# Varying a nanobody against 5-hydroxyisourate hydrolase

Our target is 5-hydroxyisourate hydrolase: MSTSSTASVSTHILDTSIGRPAPGVPVSLSARGGAGWTELGTSATDTDGRCKDLPALPEGTTHVRLGFDTEAYLSAHRDSGAFFPEVTVTFAVVPGEHYHVPLLLNPFGYSVYRGS

Our starting nanobody, numbered sequentially along its chain, is: EVQLVESGGGVVQPGGSLRLSCAASGFRYPSLEEYWYRQAAGIERELIASIFVGDLIWYADSVKGRFTISRDNSENTMYLQMNSLRAEDTGLYYCVKYEFWGGGAPDYIDEAHWGQGTLVTVSS

Predicted starting complex, target first:
């Protein structure tokens, strides 16, 4: 969907412990533009580890929060459970730009960066 | 249109070296994640090396210490240096690159592109 007057957000989860995308990870999106945070909705990573259907950001949004629910994914790929049961990332946005913000995830570490 | 062309495969004796190249053309934007796979006859395709943003690199245990992935973004080319080759390294080697762009441009792009493969044969 085109967002000519608002910002938009996408993400991708890459599992650096196995060198592959991480499918099936729930991802939530929240936005702030004034009075605090509004939860906009939840999606999940597809077989390529991407979220393609995150909700549109409201007009006036200045900050975005991505919540990655990593518990089930990390538990399924380790005997010892999930050291990071969730990862939350907050960043600033400006209207008219798209923000691709991938998560590089492994059992005991992660990195986040802006890809576009 | 985006194209990936692998080259550098061939026949080599055990212990030898080969350098594979994956040359890209038609990319409008930098690739942020790139992979090498291989496939031996009758076996499922194996991911052997990955390179991500910031040159974060992963290797499968079967090749770690012997293979080196690298890239030259100015030439849109990824490389796989293969040293100390073994008979079990024989197979068809594929590269994969993702093209991504989402910021303000007229088109949103998030696509995987695969090469055709280059054959490596290690035999005495």
């Amino acid at each position: 969907m085109s967002t000519s007057s608002t910002a938009s957000v996408s993400t991708h989860i890459l599992d650096t412990s196995i060198g592959r995308p991480a499918p099936g990870v729930p991802v939530s999106l929240s936005a702030r533009g004034g009075a605090g945070w509004t939860e906009l909705g939840t999606s999940a990573t597809d077989t390529d580890g991407r979220c393609k259907d995150l909700p549109a950001l409201p007009e006036g949004t200045t900050h975005v929060r991505l919540g990655f629910d990593t518990e089930a994914y990390l538990s399924a790929h380790r005997d010892s459970g999930a050291f990071f049961p969730e990862v939350t990332v907050t960043f600033a946005v400006v209207p008219g730009e798209h923000y691709h913000v991938p998560l590089l995830l492994n059992p005991f570490g992660y990195s986040v960066y802006r890809g576009s | 249109e985006v194209q990936l062309v692998e080259s550098g495969g061939g026949v080599v004796q055990p212990g030898g070296s080969l350098r594979l190249s994956c040359a890209a053309s038609g990319f409008r934007y930098p690739s942020l994640e790139e992979y090498w796979y291989r496939q031996a006859a009758g076996i499922e395709r194996e991911l052997i090396a990955s390179i991500f943003v910031g040159d974060l690199i992963w290797y499968a245990d079967s090749v770690k210490g012997r293979f080196t992935i690298s890239r030259d973004n100015s030439e849109n080319t990824m490389y796989l240096q293969m040293n100390s080759l073994r008979a079990e390294d024989t197979g068809l080697y594929y590269c994969v690159k993702y093209e991504f762009w989402g910021g303000g441009a007229p088109d949103y792009i998030d696509e995987a592109h695969w090469g055709q493969g280059t054959l490596v044969t290690v035999s005495s």

Every structure and binding verdict here comes from prediction, not measurement.

## 1. L56→I/W58→H

We begin in the binder's CDR2 with L56→I/W58→H. The starting design cannot be placed reliably on the target, so the old contacts are unknown. With both replacements, the complex is predicted to be more stable, and we keep them. I56 rests against target T16, while H58 lies along target S17, I18 and G19, hydrogen-bonding to the backbone of the first two. The pair probably fits this stretch better, though neither can take sole credit.

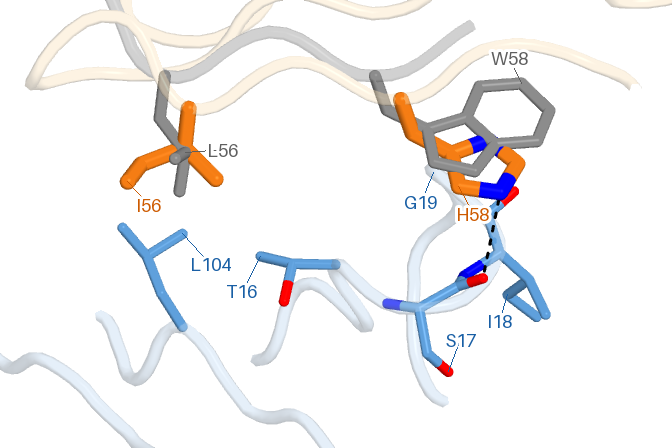
L56→I/W58→H, with old side chains gray, new ones orange, and target T16, S17, I18, G19 and L104 blue. Dashes in these pictures mark polar contacts in a single prediction; the text counts only contacts that most of the models share.

## 2. L32→F/F52→K

Next is L32→F/F52→K. In CDR1, L32 touches target Y113 and G115; in CDR2, F52 covers target L14, T16, G19 and L104. The computed verdict is strongly detrimental, so we drop the pair. No reliable binding arrangement emerges. A charged lysine probably suits that largely nonpolar patch poorly, although extra bulk at binder position 32 could also hurt.

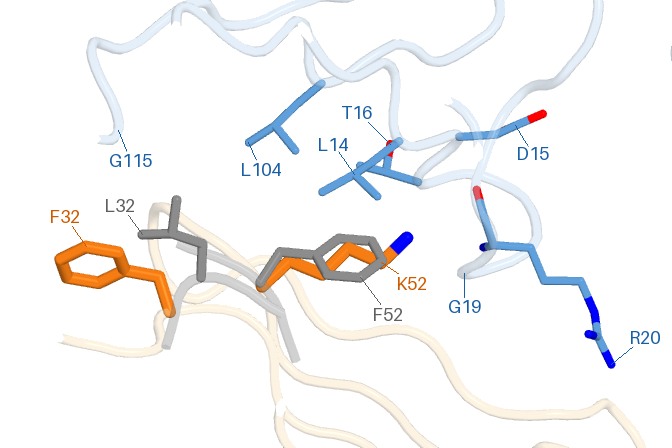
L32→F/F52→K on the earlier pose, with target L14, T16, G19, L104 and G115.

## 3. W101→I

In CDR3, W101→I shrinks a side chain that leans on target S116. This renders the binder more potent in prediction, and we carry it forward. I101 makes no lasting contact, but binder F100 now reaches target G115 and S116, and binder Y108 reaches target H98. Binder L32 loses target G115. Removing the bulky ring may let the neighboring residues settle closer.

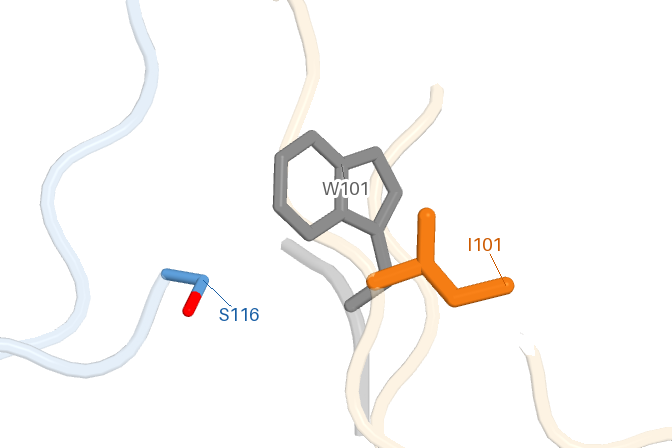
W101→I beside target S116.

## 4. H58→W

H58→W returns tryptophan to CDR2, where histidine touches target I18 and G19 and bonds to the backbone of S17 and I18. If the binder takes this replacement, the complex is expected to be about as stable as before, so H58 stays. Tryptophan preserves the packing and the bond to target S17, suggesting that either ring serves.

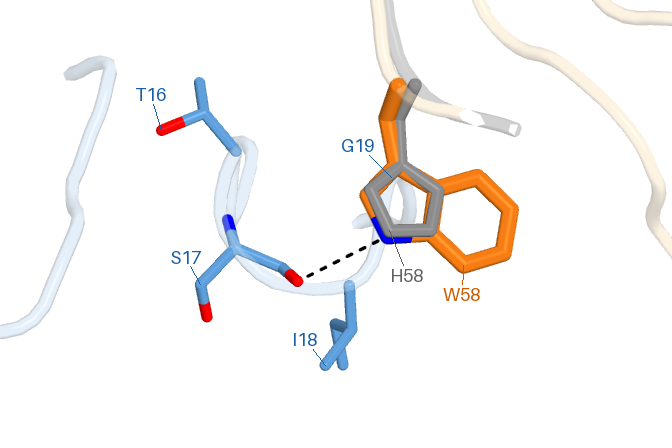
H58→W beside target T16, S17, I18 and G19.

## 5. F52→L/F100→Y

Now consider F52→L/F100→Y. Binder F52 sits on target L14, T16, G19 and L104, and F100, in CDR3, on target H100, G115 and S116. The predicted verdict is heavily unfavorable, and both phenylalanines stay. The variant has no dependable placement. Leucine may cover too little surface, or tyrosine's hydroxyl may fit badly; this pair cannot tell us which.

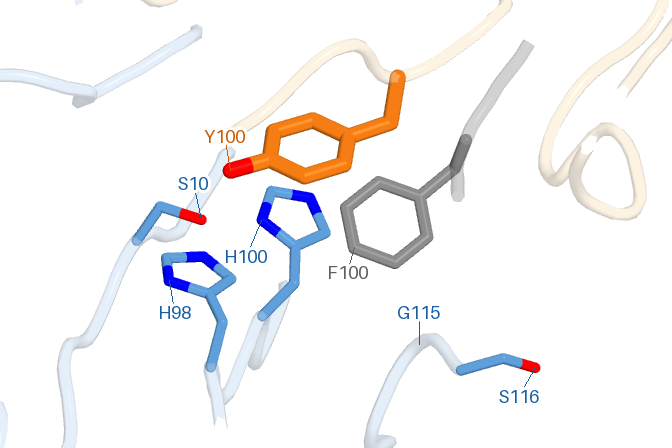
F100→Y on the earlier pose, with target H98, H100, G115 and S116.

## 6. Y35→I/G104→N

Y35→I/G104→N alters two light contacts: Y35 in CDR1 grazes target L14, G19 and P21, and G104 in CDR3 brushes target G96. The pair renders the binder far less potent in prediction, and we discard it. No convincing complex forms, which such faint contacts hardly explain. Perhaps the tyrosine supports neighboring side chains, or the glycine permits a turn.

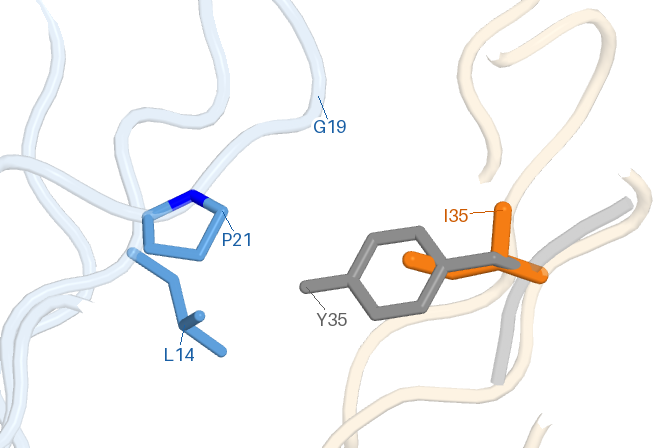
Y35→I on the earlier pose, with target L14, G19 and P21.

## 7. F100→I/G103→D

F100→I/G103→D lies wholly in CDR3. F100 meets target H100, G115 and S116, while G103 only just reaches target H98. Assuming both replacements, predicted stability is about the same, and we keep neither. I100 holds target H100 and S116 but not G115, and D103 skims target G96. Another hydrophobic side chain can apparently do much of the ring's work.

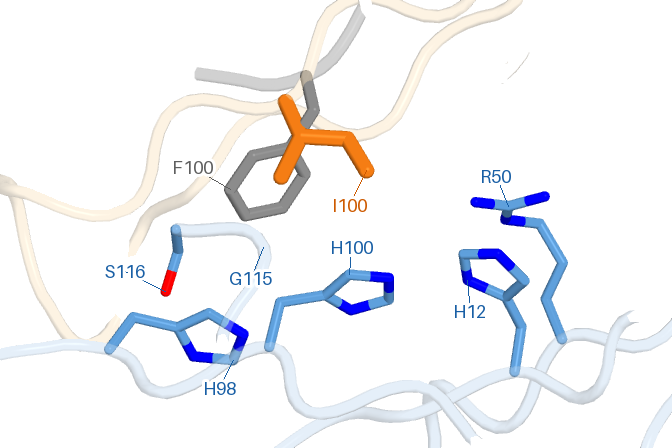
F100→I with target H98, H100, G115 and S116.

## 8. S50→Q/F100→N

S50→Q/F100→N introduces two amides. In CDR2, S50 sits against target G19 and hydrogen-bonds to its backbone; binder F100 rests on target H100, G115 and S116. Our computed verdict is severely detrimental, so the best design so far stands. The binder has no clear position on the target. Glutamine may be too long for serine's place, or asparagine too polar for phenylalanine's.

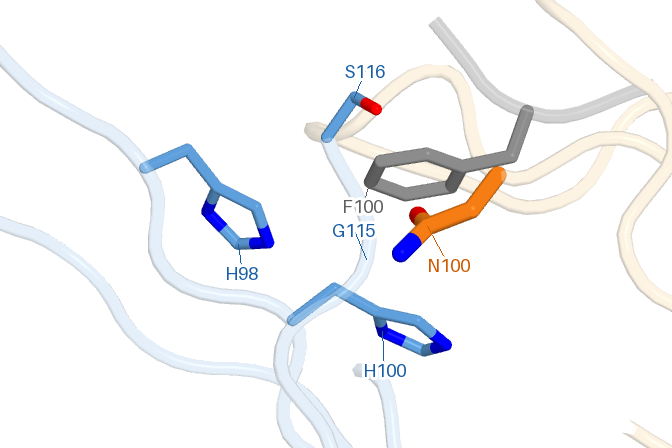
F100→N on the earlier pose, with target H98, H100, G115 and S116.

## 9. Y108→E

Further along CDR3, Y108→E replaces a ring lying against target S10 and H98. It leaves the binder with much weaker predicted binding, so Y108 stays. We get no trustworthy arrangement to inspect. A flexible, charged glutamate probably cannot supply the broad surface that tyrosine lays across these strand residues.

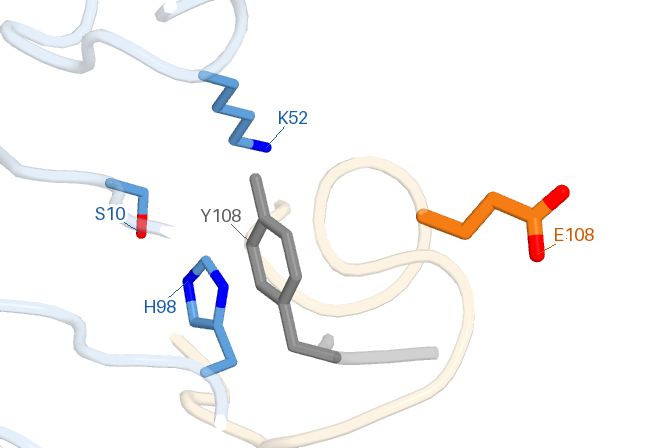
Y108→E on the earlier pose, with target S10, K52 and H98.

## 10. E33→F

E33→F makes the opposite kind of exchange in CDR1, where E33 touches target L14 and forms a salt bridge with target R50. With phenylalanine here, the complex is predicted to be far less stable, and we retain E33. The variant finds no settled placement. A ring might suit the target's leucine, but losing the charge that pairs with the arginine probably costs more.

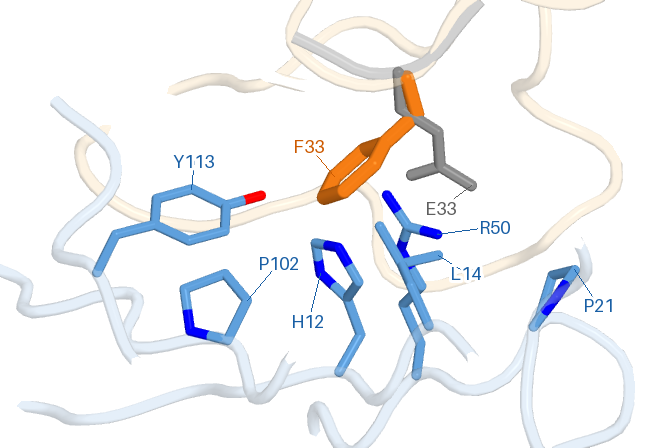
E33→F on the earlier pose, with target H12, L14, R50 and Y113.

## 11. G102→S

Back in CDR3, G102→S adds a small polar side chain where glycine grazes target S116. The computed verdict is strongly beneficial, making this the best design so far. S102 hydrogen-bonds to the backbone of target H98, and binder A105 gains contact with target G96 and E97. The new bond, perhaps helped by reduced flexibility, seems to hold the loop against the target.

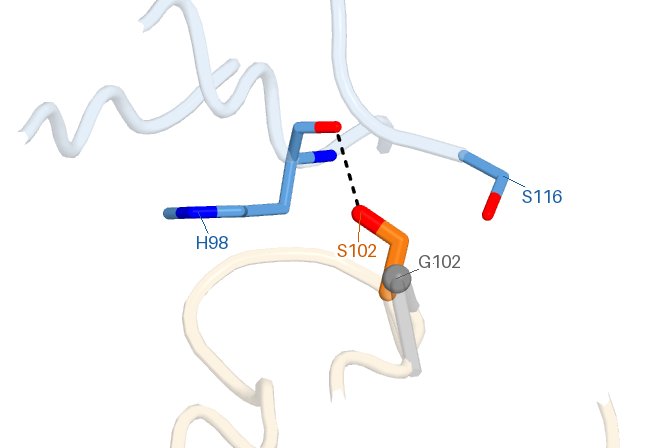
G102→S beside target H98 and S116.

## 12. H58→I/D110→K

Now take H58→I/D110→K. Binder H58 lies along target S17 to G19. In CDR3, D110 touches target R50 and K52, with a salt bridge to the first and a backbone hydrogen bond to the second. Together the replacements render the binder far less potent in prediction, and we set them aside. No reliable complex appears. Lysine beside two positive residues probably causes repulsion, but losing histidine's ring and hydrogen bonds may contribute.

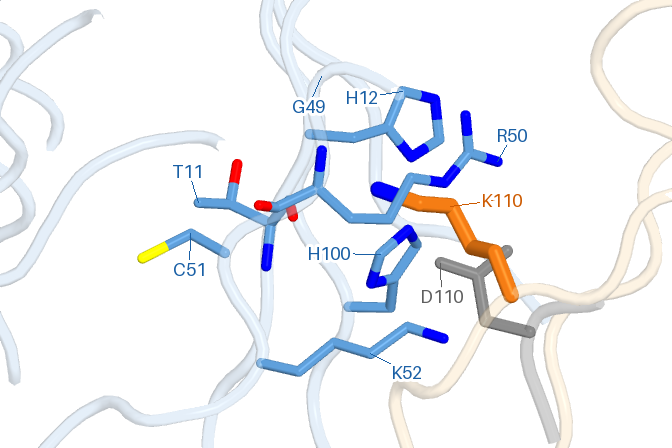
D110→K on the earlier pose, with target H12, R50, K52 and H100.

## 13. Y98→D

Y98→D puts an acid where a CDR3 tyrosine leans on target R50. Should the binder acquire it, the complex is expected to be much less stable, so Y98 remains. The variant cannot be positioned with confidence. Target R50 already pairs with binder E33 and D110, so another acid may crowd like charges together while removing a useful aromatic surface.

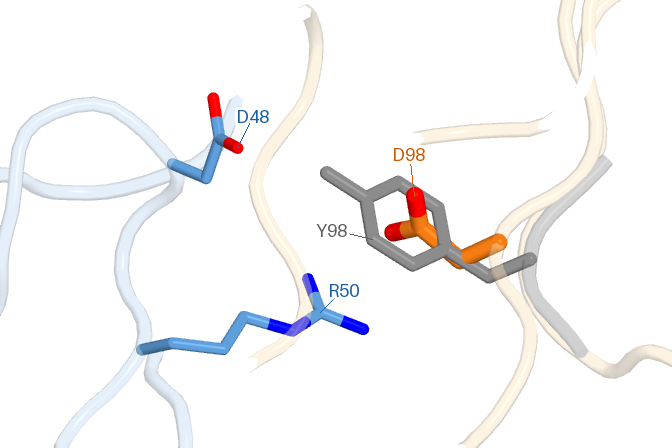
Y98→D on the earlier pose, with target D48 and R50.

## 14. A105→E

A105→E enlarges a CDR3 residue that nestles against target A7, G96 and E97, with a hydrogen bond between its backbone and that of G96. The predicted verdict is sharply detrimental, and alanine stays. E105 has no steady contact, and binder Y108 loses target S10, although binder V53 gains target L104. Glutamate is probably too large here, and target E97 may repel it.

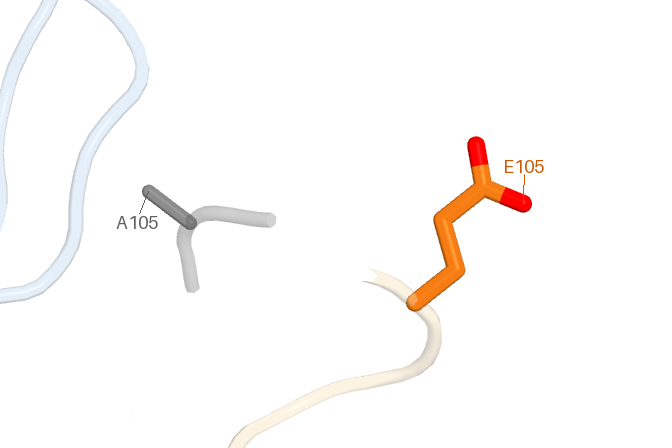
A105→E, with the old binder laid onto the new pose.

## 15. F52→L

Here is F52→L alone, replacing the CDR2 ring over target L14, T16 and G19. It makes the binder's predicted hold far weaker, so we keep F52. No dependable placement remains. Hydrophobic character alone seems insufficient, and the patch probably favors a broad, flat ring. This replacement could account for variant 5, leaving the effect of F100→Y unknown.

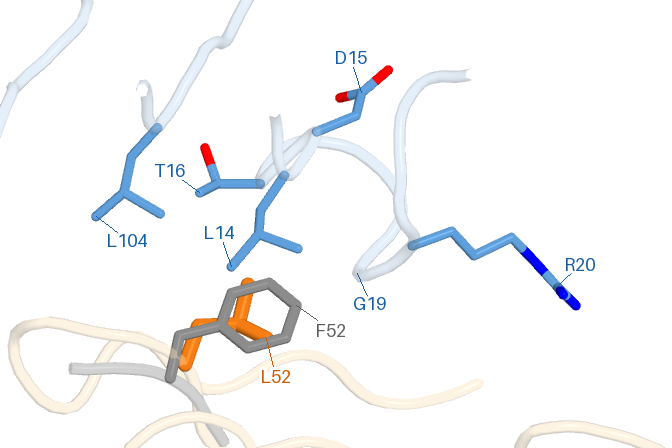
F52→L on the earlier pose, with target L14, T16, G19 and L104.

## 16. H58→Y

H58→Y offers another ring where binder H58 touches target I18 and G19 and bonds to the backbone of S17 and I18. Given tyrosine, the modelled complex is about as stable as before, and H58 stays. Y58 covers all three target residues without those hydrogen bonds, while binder D110 loses its packing against target K52. Ring packing may matter more here than the bonds.

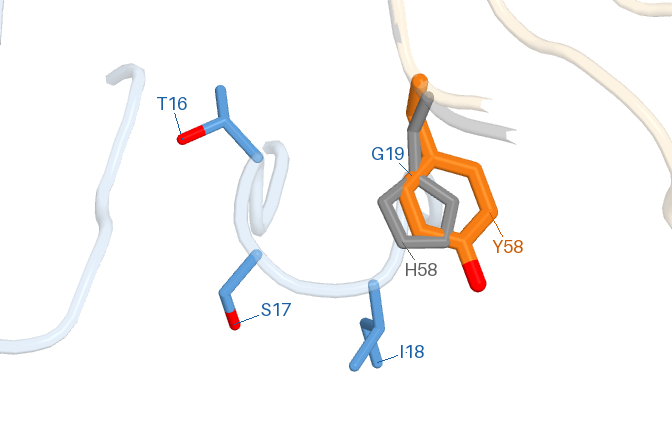
H58→Y beside target T16, S17, I18 and G19.

## 17. Y35→R

Y35→R changes only the CDR1 tyrosine that skims target L14, G19 and P21. The computed verdict is strongly detrimental, so Y35 remains. There is no convincing binding arrangement, and again the light contacts explain little. Both variants lacking this tyrosine fare badly, which hints that it helps shape the binder's own surface.

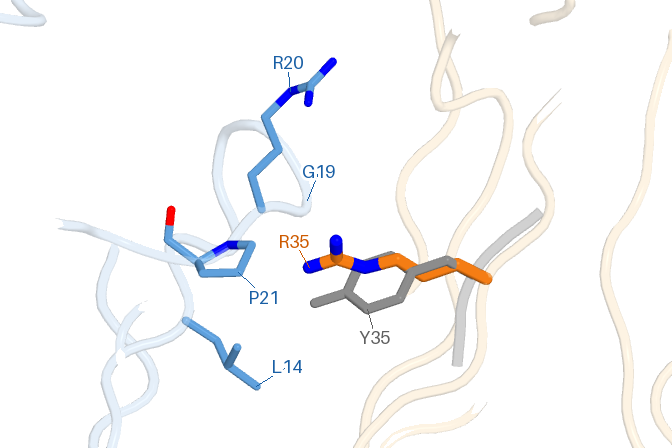
Y35→R on the earlier pose, with target L14, G19, R20 and P21.

## 18. V53→L

In CDR2, V53→L lengthens a side chain touching target Y113. It renders the binder neither clearly more nor less potent in prediction, and we stay with valine. L53 reaches target L104 as well as Y113, while binder D110 loses its packing and backbone hydrogen bond with target K52. The gain and losses may roughly cancel.

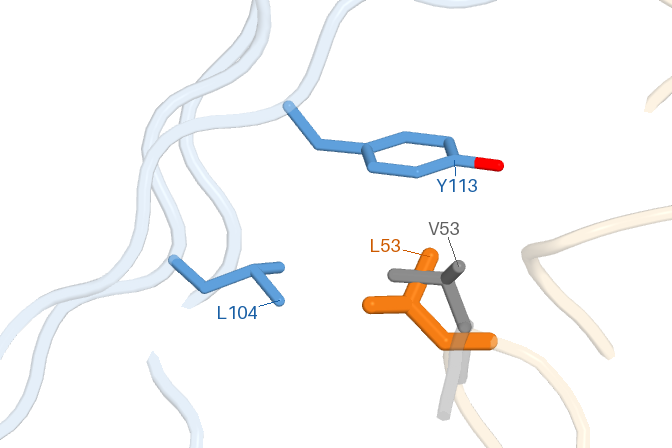
V53→L beside target L104 and Y113.

## The overall best design and what the target favors

Our overall best carries L56→I/W58→H/W101→I/G102→S and is predicted to bind far better than the start, with a confidently modelled interface.

Its sequence is: EVQLVESGGGVVQPGGSLRLSCAASGFRYPSLEEYWYRQAAGIERELIASIFVGDIIHYADSVKGRFTISRDNSENTMYLQMNSLRAEDTGLYYCVKYEFISGGAPDYIDEAHWGQGTLVTVSS

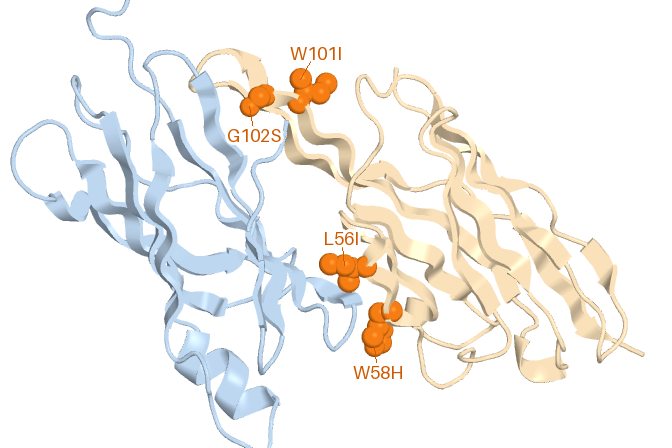
The whole final complex, with the target pale blue, the binder pale orange and side chains that differ from the start as orange spheres.

So what does this target want? Around target L14 to G19, the predictions favor phenylalanine at binder position 52 and a ring at 58, where histidine, tryptophan and tyrosine perform similarly. Binder S50 and I56 add contacts, though neither is varied alone, and binder Y35 appears worth preserving despite its light touch.

At target R50, they favor two acids and an aromatic ring, supplied by binder E33, D110 and Y98, although the evidence for D110 comes from a paired replacement.

Along target G96 to H100, they favor a closely fitted CDR3, with a hydrophobic side chain at binder position 100, isoleucine over tryptophan at 101, a hydrogen-bonding serine at 102, a small alanine at 105 and tyrosine at 108.

Above all, the predictions argue against removing the acids that face target R50, shrinking binder F52, or putting a charge in place of binder Y35, Y98, A105 or Y108.